# Tuning a minibinder against S-adenosylmethionine tRNA ribosyltransferase

The starting design is an 87-residue helical minibinder that rests its second and third helices on a loop-rich surface of bacterial S-adenosylmethionine tRNA ribosyltransferase. All structures and binding outcomes here are computed, not measured.

Target sequence: MMASSVELEDAILRLLEERGADKTICPSEAARVVAGEDWRESMPAVREAAHRLVSRGSIVVTQEGEVVDGNTARGPVRLRLR

Starting design: SLYEEMKSLTIKIATLMKKLKLNKDSVESVVDSFKDELYEFLVIALESVAKKVSGKTSSDAIQLKKAMKELKEKAELAMIIEAIKNQ

Folding the sequences together gives this model.
């Protein structure tokens, strides 16, 4: 079962709201919530969902506490409410 | 096992990073990369931490650098094993 971008956007926002302002999540957490054991298949869709949320100004992508461009970042990123 | 050794090192690294007051995102990225078995990401995260602590000479920093080097080597071995299984 493949999760839609909208479902993944909603999962990202819910997780961040539950976690709290100034806290971060790994994108795989959203994938796991929606797709369970098949979360790896959803990772491209999670990245697209995060992209759309960044474009809307809802979230930022971070590495080591610094906001980065998720398109050029190398290595693991985290997501945070803006 | 290789997995259990890596788990033990990850816990030690996370503890030392917290003692050295390194950024919480950095700690979580190391832990989450290991938990997700994303070993290439784990290596990149460890390399980034190594840069941040390269000039530090405290006992905790020395232990951290040593543990990170060991975990990086094990993660690279795990990637090789996985590549062989997928041939």

The binder's Glu28 and Asp32 form salt bridges with target Arg78, and its Asp36 pairs with target Arg32. On the third helix, Phe41, Ile44 and Ala45 cover the target's Arg74–Gly75–Pro76 loop, while binder Ser48 and Lys52 engage target Glu64. Each candidate makes replacements in the current lead, the best binder so far.

## Serine 29 to threonine

How does changing serine 29 to threonine alter the interaction? It is predicted to stay about the same, so the starting design remains the current lead. Either side chain rests on target Pro76 from the second helix, and the extra methyl group brings no evident benefit.

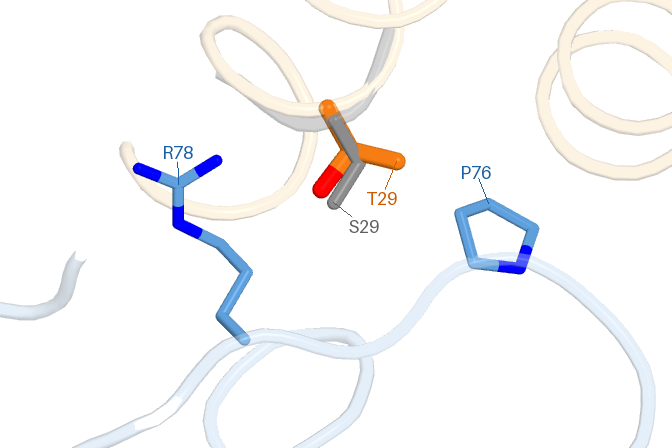
Serine 29 (old side chain, gray) to threonine (new, orange), with target Pro76 and Arg78 (blue). Throughout, dashed lines are the polar contacts of just the one model drawn; the text goes by what most predictions agree on, which may be fewer bonds.

## Phenylalanine 41 to asparagine

Does changing phenylalanine 41 to asparagine compromise binding? No, predicted binding strengthens, and this candidate becomes the current lead. The small amide lies against target Gly75 and Pro76, as the ring did. Elsewhere, binder Asp25 gains a salt bridge to target Arg78 but loses its hydrogen bond to target Thr62, so the benefit may be indirect.

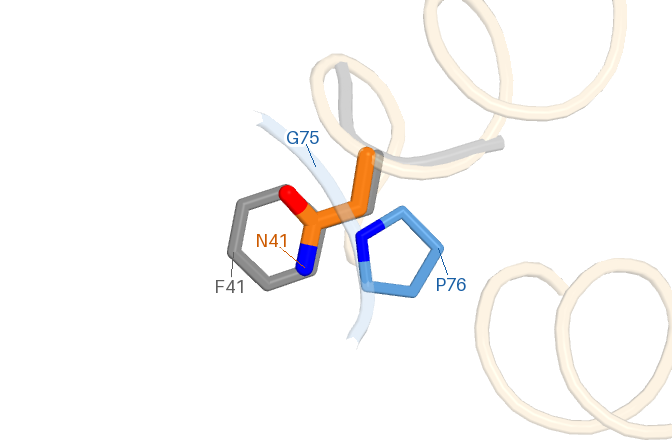
Phenylalanine 41 to asparagine, with target Gly75 and Pro76.

## Asparagine 41 to threonine

Does changing asparagine 41 to threonine strengthen the binder's hold? No, modelled binding gets much weaker, and asparagine stays. Threonine, which branches close to the backbone, still meets target Gly75 and Pro76, so the contacts do not explain the drop.

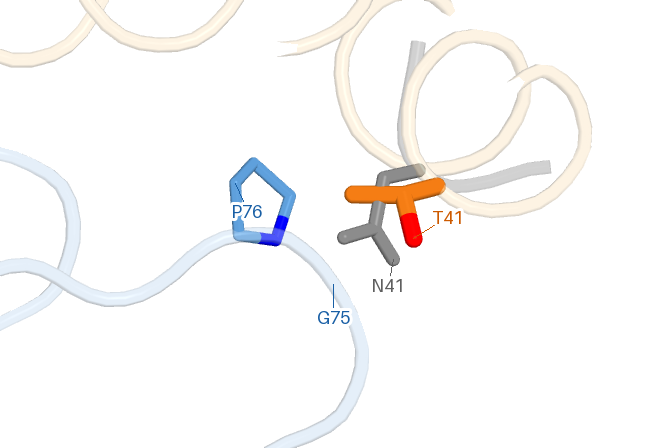
Asparagine 41 to threonine, with target Gly75 and Pro76.

## Serine 48 to arginine

Would changing serine 48 to arginine make the binder hold more firmly? No, it is expected to hold less firmly. Serine's hydrogen bond to target Glu64 gives way to one from the longer arginine to the backbone of target Arg74, apparently a poor exchange. Binder Asp25 also loses its salt bridge to target Arg78.

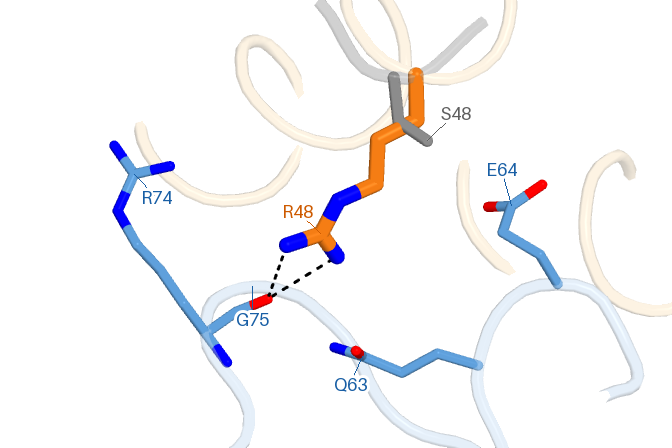
Serine 48 to arginine, with target Glu64 and Arg74.

## Lysine 24 to glutamate and serine 33 to glutamine

What does changing lysine 24 to glutamate and serine 33 to glutamine do to the interaction? The predicted interaction is diminished. The loop lysine has no lasting partner, and glutamate only grazes target Lys23 despite their opposite charges. On the second helix, glutamine presses on target Pro76, which serine merely brushes. This candidate alone cannot separate the effects.

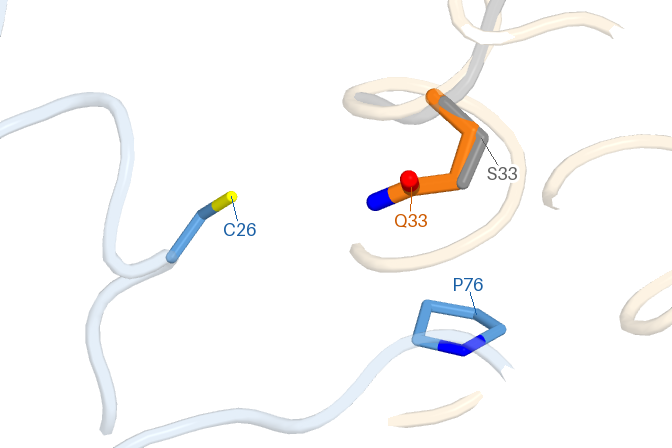
Serine 33 to glutamine, with target Cys26 and Pro76.

## Lysine 7 to alanine and serine 48 to arginine

Is binding compromised by changing lysine 7 to alanine and serine 48 to arginine? Yes, computed binding weakens. Position 7, on the first helix, has no stable target contact either way. Arginine again trades the hydrogen bond to target Glu64 for one to target Arg74 and, given its result alone, is the likelier cause.

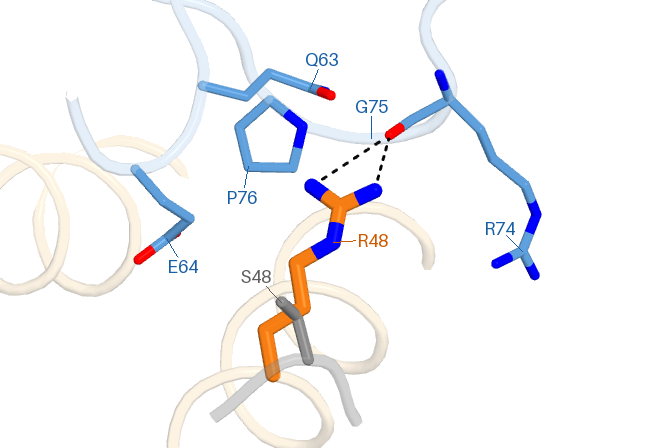
Serine 48 to arginine, with target Glu64, Arg74 and Pro76.

## Serine 33 to glutamine

Does changing serine 33 to glutamine alone tighten the hold? No, predicted binding gets weaker. Glutamine again leans on target Pro76 without gaining a hydrogen bond. Confining a flexible polar group with no partner may cost more than the added contact returns.

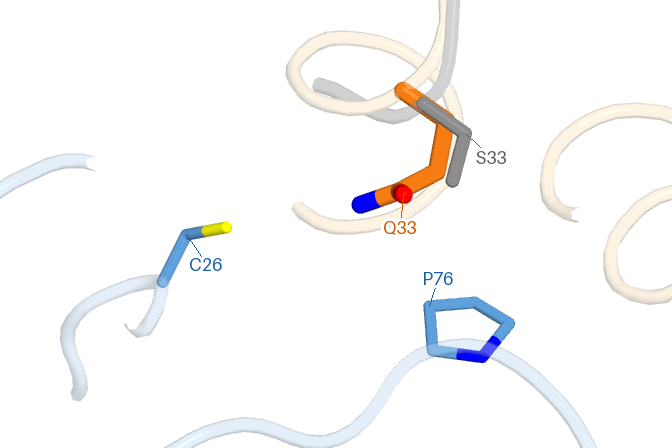
Serine 33 to glutamine, with target Cys26 and Pro76.

## Isoleucine 44 to tryptophan and alanine 45 to tyrosine

Would the binder hold more firmly after changing isoleucine 44 to tryptophan and alanine 45 to tyrosine? Yes, a firmer hold is predicted, and both replacements enter the current lead. Tryptophan keeps isoleucine's contact with target Arg74 but leaves Gly75. Where alanine meets only target Pro76, tyrosine also spans Gly75 and Glu64 and hydrogen-bonds to that glutamate. A ring tipped with a hydroxyl seems suited to linking these loops, though the gain belongs to the pair.

The binder also shifts. Its Asp25 leaves target Thr24, while its Lys24 gains a salt bridge to target Glu66 and a backbone hydrogen bond with target Glu64.

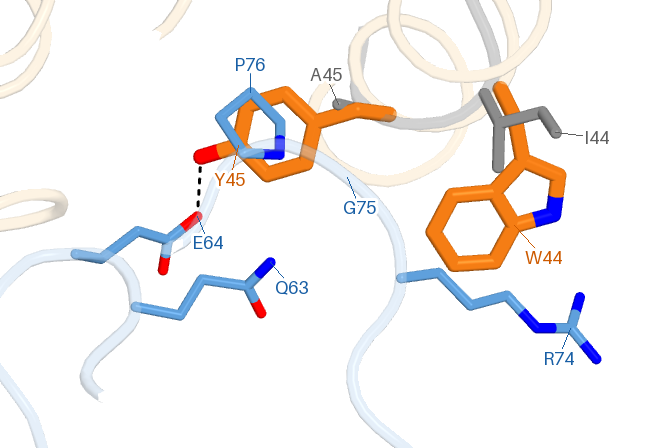
Isoleucine 44 to tryptophan and alanine 45 to tyrosine, with target Glu64, Arg74 and Pro76, the old binder overlaid on the new pose.

## Serine 29 to aspartate and glycine 55 to lysine

How does changing serine 29 to aspartate and glycine 55 to lysine affect the interaction? The modelled interaction is enhanced, and both are carried forward in the current lead. In the shifted pose, serine already meets target Arg78 through packing and a backbone hydrogen bond. Aspartate keeps these, adding a salt bridge to that arginine and a hydrogen bond to target Thr24. Loop position 55 has no lasting target contact before or after, so aspartate plausibly matters more, although it is not tested alone.

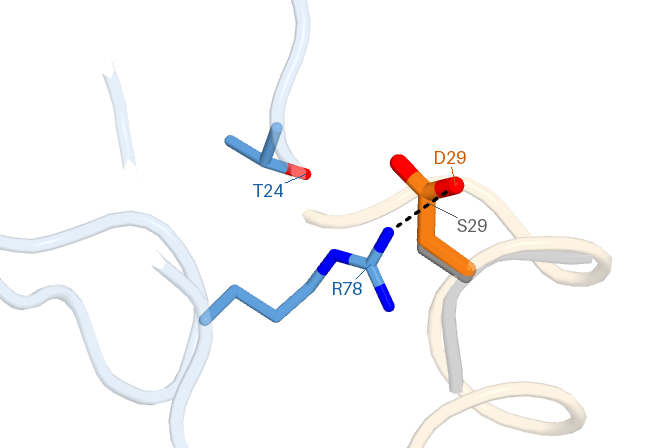
Serine 29 to aspartate, with target Thr24 and Arg78.

## Tyrosine 45 to asparagine

Does changing tyrosine 45 to asparagine compromise binding? Yes, predicted binding suffers severely. The candidate has no reliable placement, so its contacts cannot be read. Asparagine is probably too short to reach target Glu64 while covering Pro76, as tyrosine does.

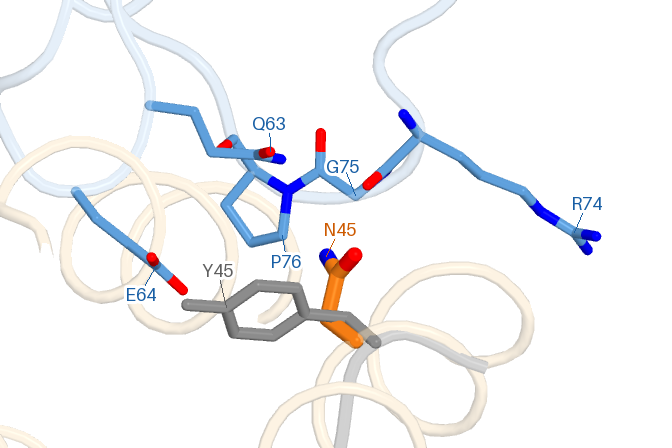
Tyrosine 45 to asparagine, overlaid on the earlier pose, with target Glu64 and Pro76.

## Methionine 17 to glutamate and tyrosine 45 to leucine

Does changing methionine 17 to glutamate and tyrosine 45 to leucine strengthen the hold? No, computed binding gets far weaker, and the binder's position becomes uncertain. Methionine, on the first helix, skims target Glu64, so glutamate there could be repelled. Leucine cannot supply tyrosine's hydrogen bond to the same residue. Either or both could be responsible.

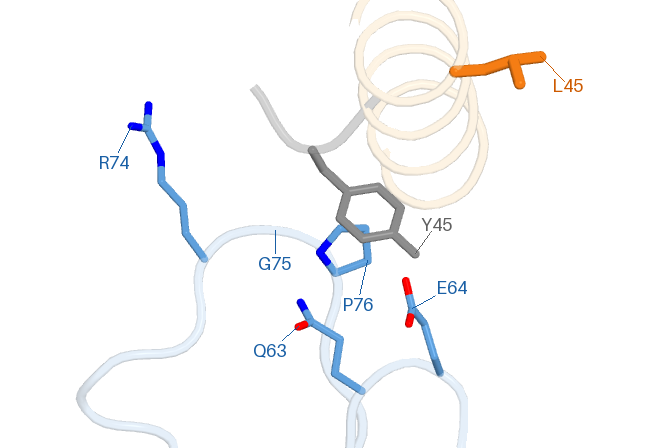
Tyrosine 45 to leucine, overlaid on the earlier pose, with target Glu64 and Pro76.

## Aspartate 36 to serine and asparagine 41 to glutamate

Would changing aspartate 36 to serine and asparagine 41 to glutamate give a firmer grip? No, a much looser one is expected. From the second helix, aspartate pairs with target Arg32, hydrogen-bonds to Ser28 and rests against Trp39, and serine keeps none of this. Asparagine, by now hydrogen-bonded to target Arg74, gives way to a glutamate that meets target Cys26 and Ser28 instead. Both positions lose their partners, so neither can be singled out.

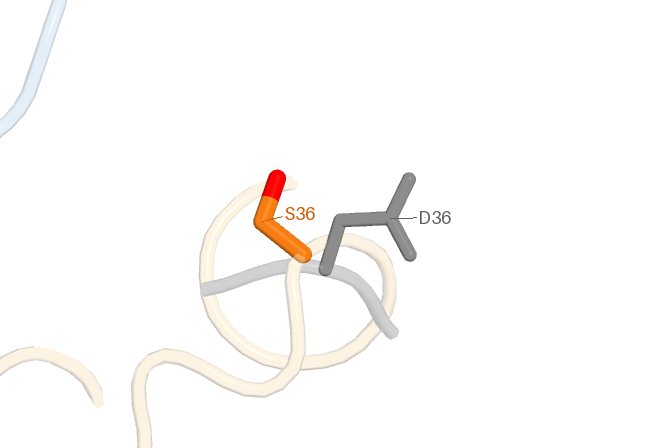
Aspartate 36 to serine, with the old binder overlaid on the new pose.

## Leucine 22 to lysine and lysine 24 to asparagine

How does the interaction respond to changing leucine 22 to lysine and lysine 24 to asparagine? It is predicted to be greatly diminished, with no trustworthy bound arrangement. In this binder loop, leucine only brushes target Glu64, while Lys24 forms a salt bridge with target Glu66. Neutral asparagine cannot keep that bridge, which may explain part of the loss.

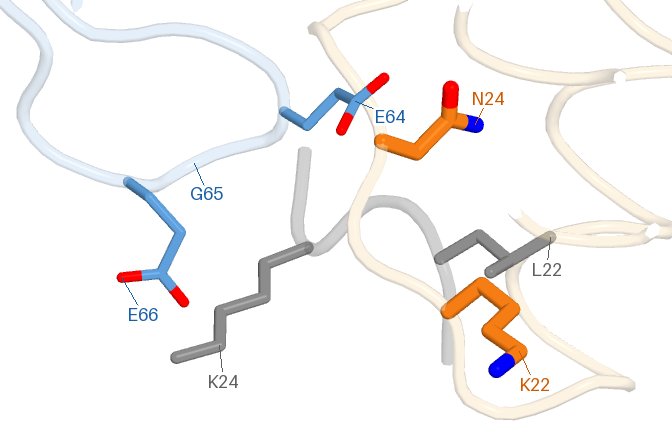
Leucine 22 to lysine and lysine 24 to asparagine, overlaid on the earlier pose, with target Glu64, Gly65 and Glu66.

## Tyrosine 45 to isoleucine

Is binding compromised by changing tyrosine 45 to isoleucine? Yes, modelled binding falls sharply. Isoleucine still touches target Glu64 but loses the hydrogen bond and the contact with target Pro76. The binder shifts, its Lys24 losing contacts with target Glu64 and Glu66 as its Asp25 returns to target Thr24. Hydrophobicity alone seems insufficient here.

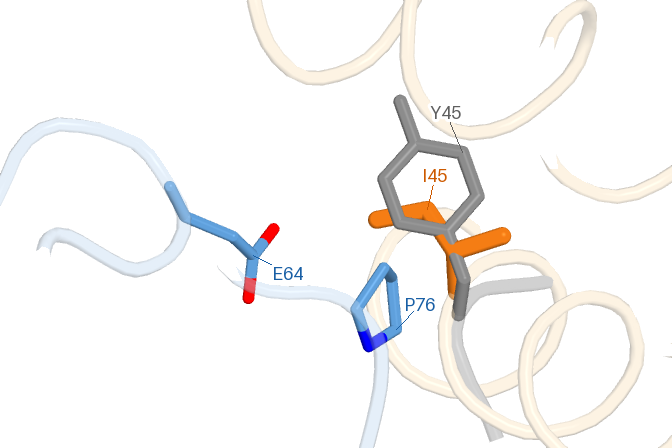
Tyrosine 45 to isoleucine, with target Glu64 and Pro76, the old binder overlaid on the new pose.

## Leucine 22 to glutamate and aspartate 29 to arginine

Does changing leucine 22 to glutamate and aspartate 29 to arginine strengthen binding? No, predicted binding is far weaker, and no dependable complex emerges. Judging from the current lead, arginine would turn the salt bridge with target Arg78 into a repulsion, and glutamate would bring negative charge near target Glu64. Both may contribute.

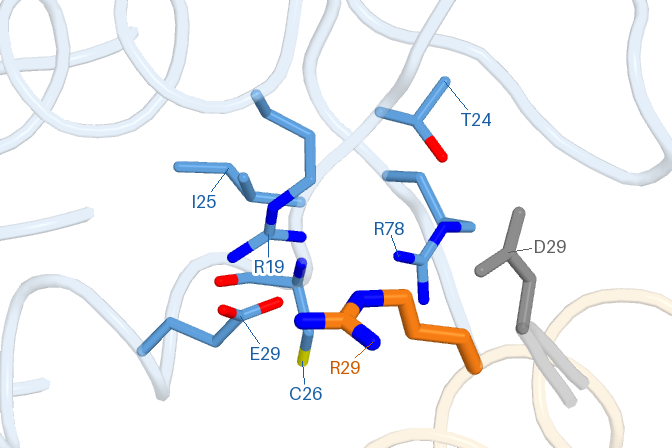
Aspartate 29 to arginine, overlaid on the earlier pose, with target Thr24, Glu29 and Arg78.

## Leucine 22 to phenylalanine and lysine 52 to arginine

Would changing leucine 22 to phenylalanine and lysine 52 to arginine make the hold firmer? No, it is computed to be much less firm, with the placement in doubt. Arginine retains the charge that pairs lysine with target Glu64, and phenylalanine is hydrophobic like leucine. Their larger groups might crowd that glutamate, but there are no contacts to confirm this.

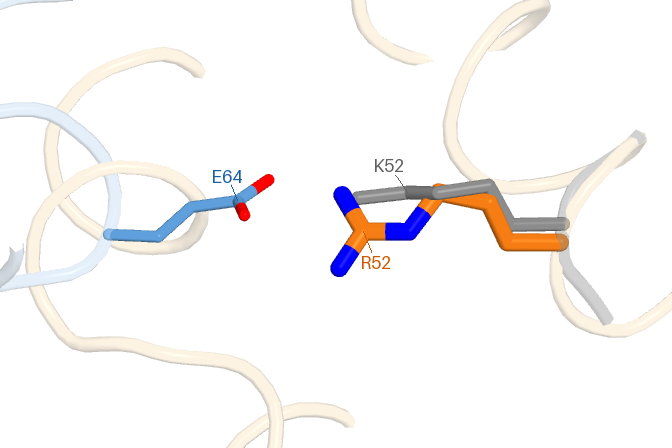
Lysine 52 to arginine, overlaid on the earlier pose, with target Glu64.

## The final design and what the target wants

The best design overall carries phenylalanine 41 to asparagine, isoleucine 44 to tryptophan, alanine 45 to tyrosine, serine 29 to aspartate and glycine 55 to lysine. It is predicted to bind far better than the start, with a confidently modelled interface.

Final design: SLYEEMKSLTIKIATLMKKLKLNKDSVEDVVDSFKDELYENLVWYLESVAKKVSKKTSSDAIQLKKAMKELKEKAELAMIIEAIKNQ

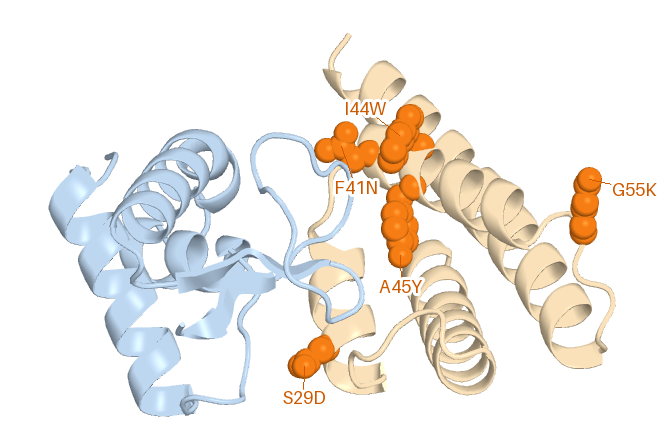
The final complex, with the target pale blue, the binder pale orange and side chains that differ from the start as orange spheres.

The predictions favor a binder that matches the target's charged patches. Acidic side chains at binder positions 29 and 32 pair with target Arg78, and another at 36 engages target Arg32 and Ser28. Lysines at binder positions 24 and 52 meet target Glu66 and Glu64, respectively. Along the third helix, the favored residues are asparagine at 41 and tryptophan at 44, both against target Arg74, and tyrosine at 45, linking target Glu64 and Pro76.

The predictions argue against smaller side chains at binder position 45 and, in the earlier pose, against threonine at 41, glutamine at 33 and arginine at 48. Removing or reversing the binder's charges at 24, 29 or 36 in the final pose, or replacing its Leu22, also looks unfavorable, although that evidence comes only from paired replacements.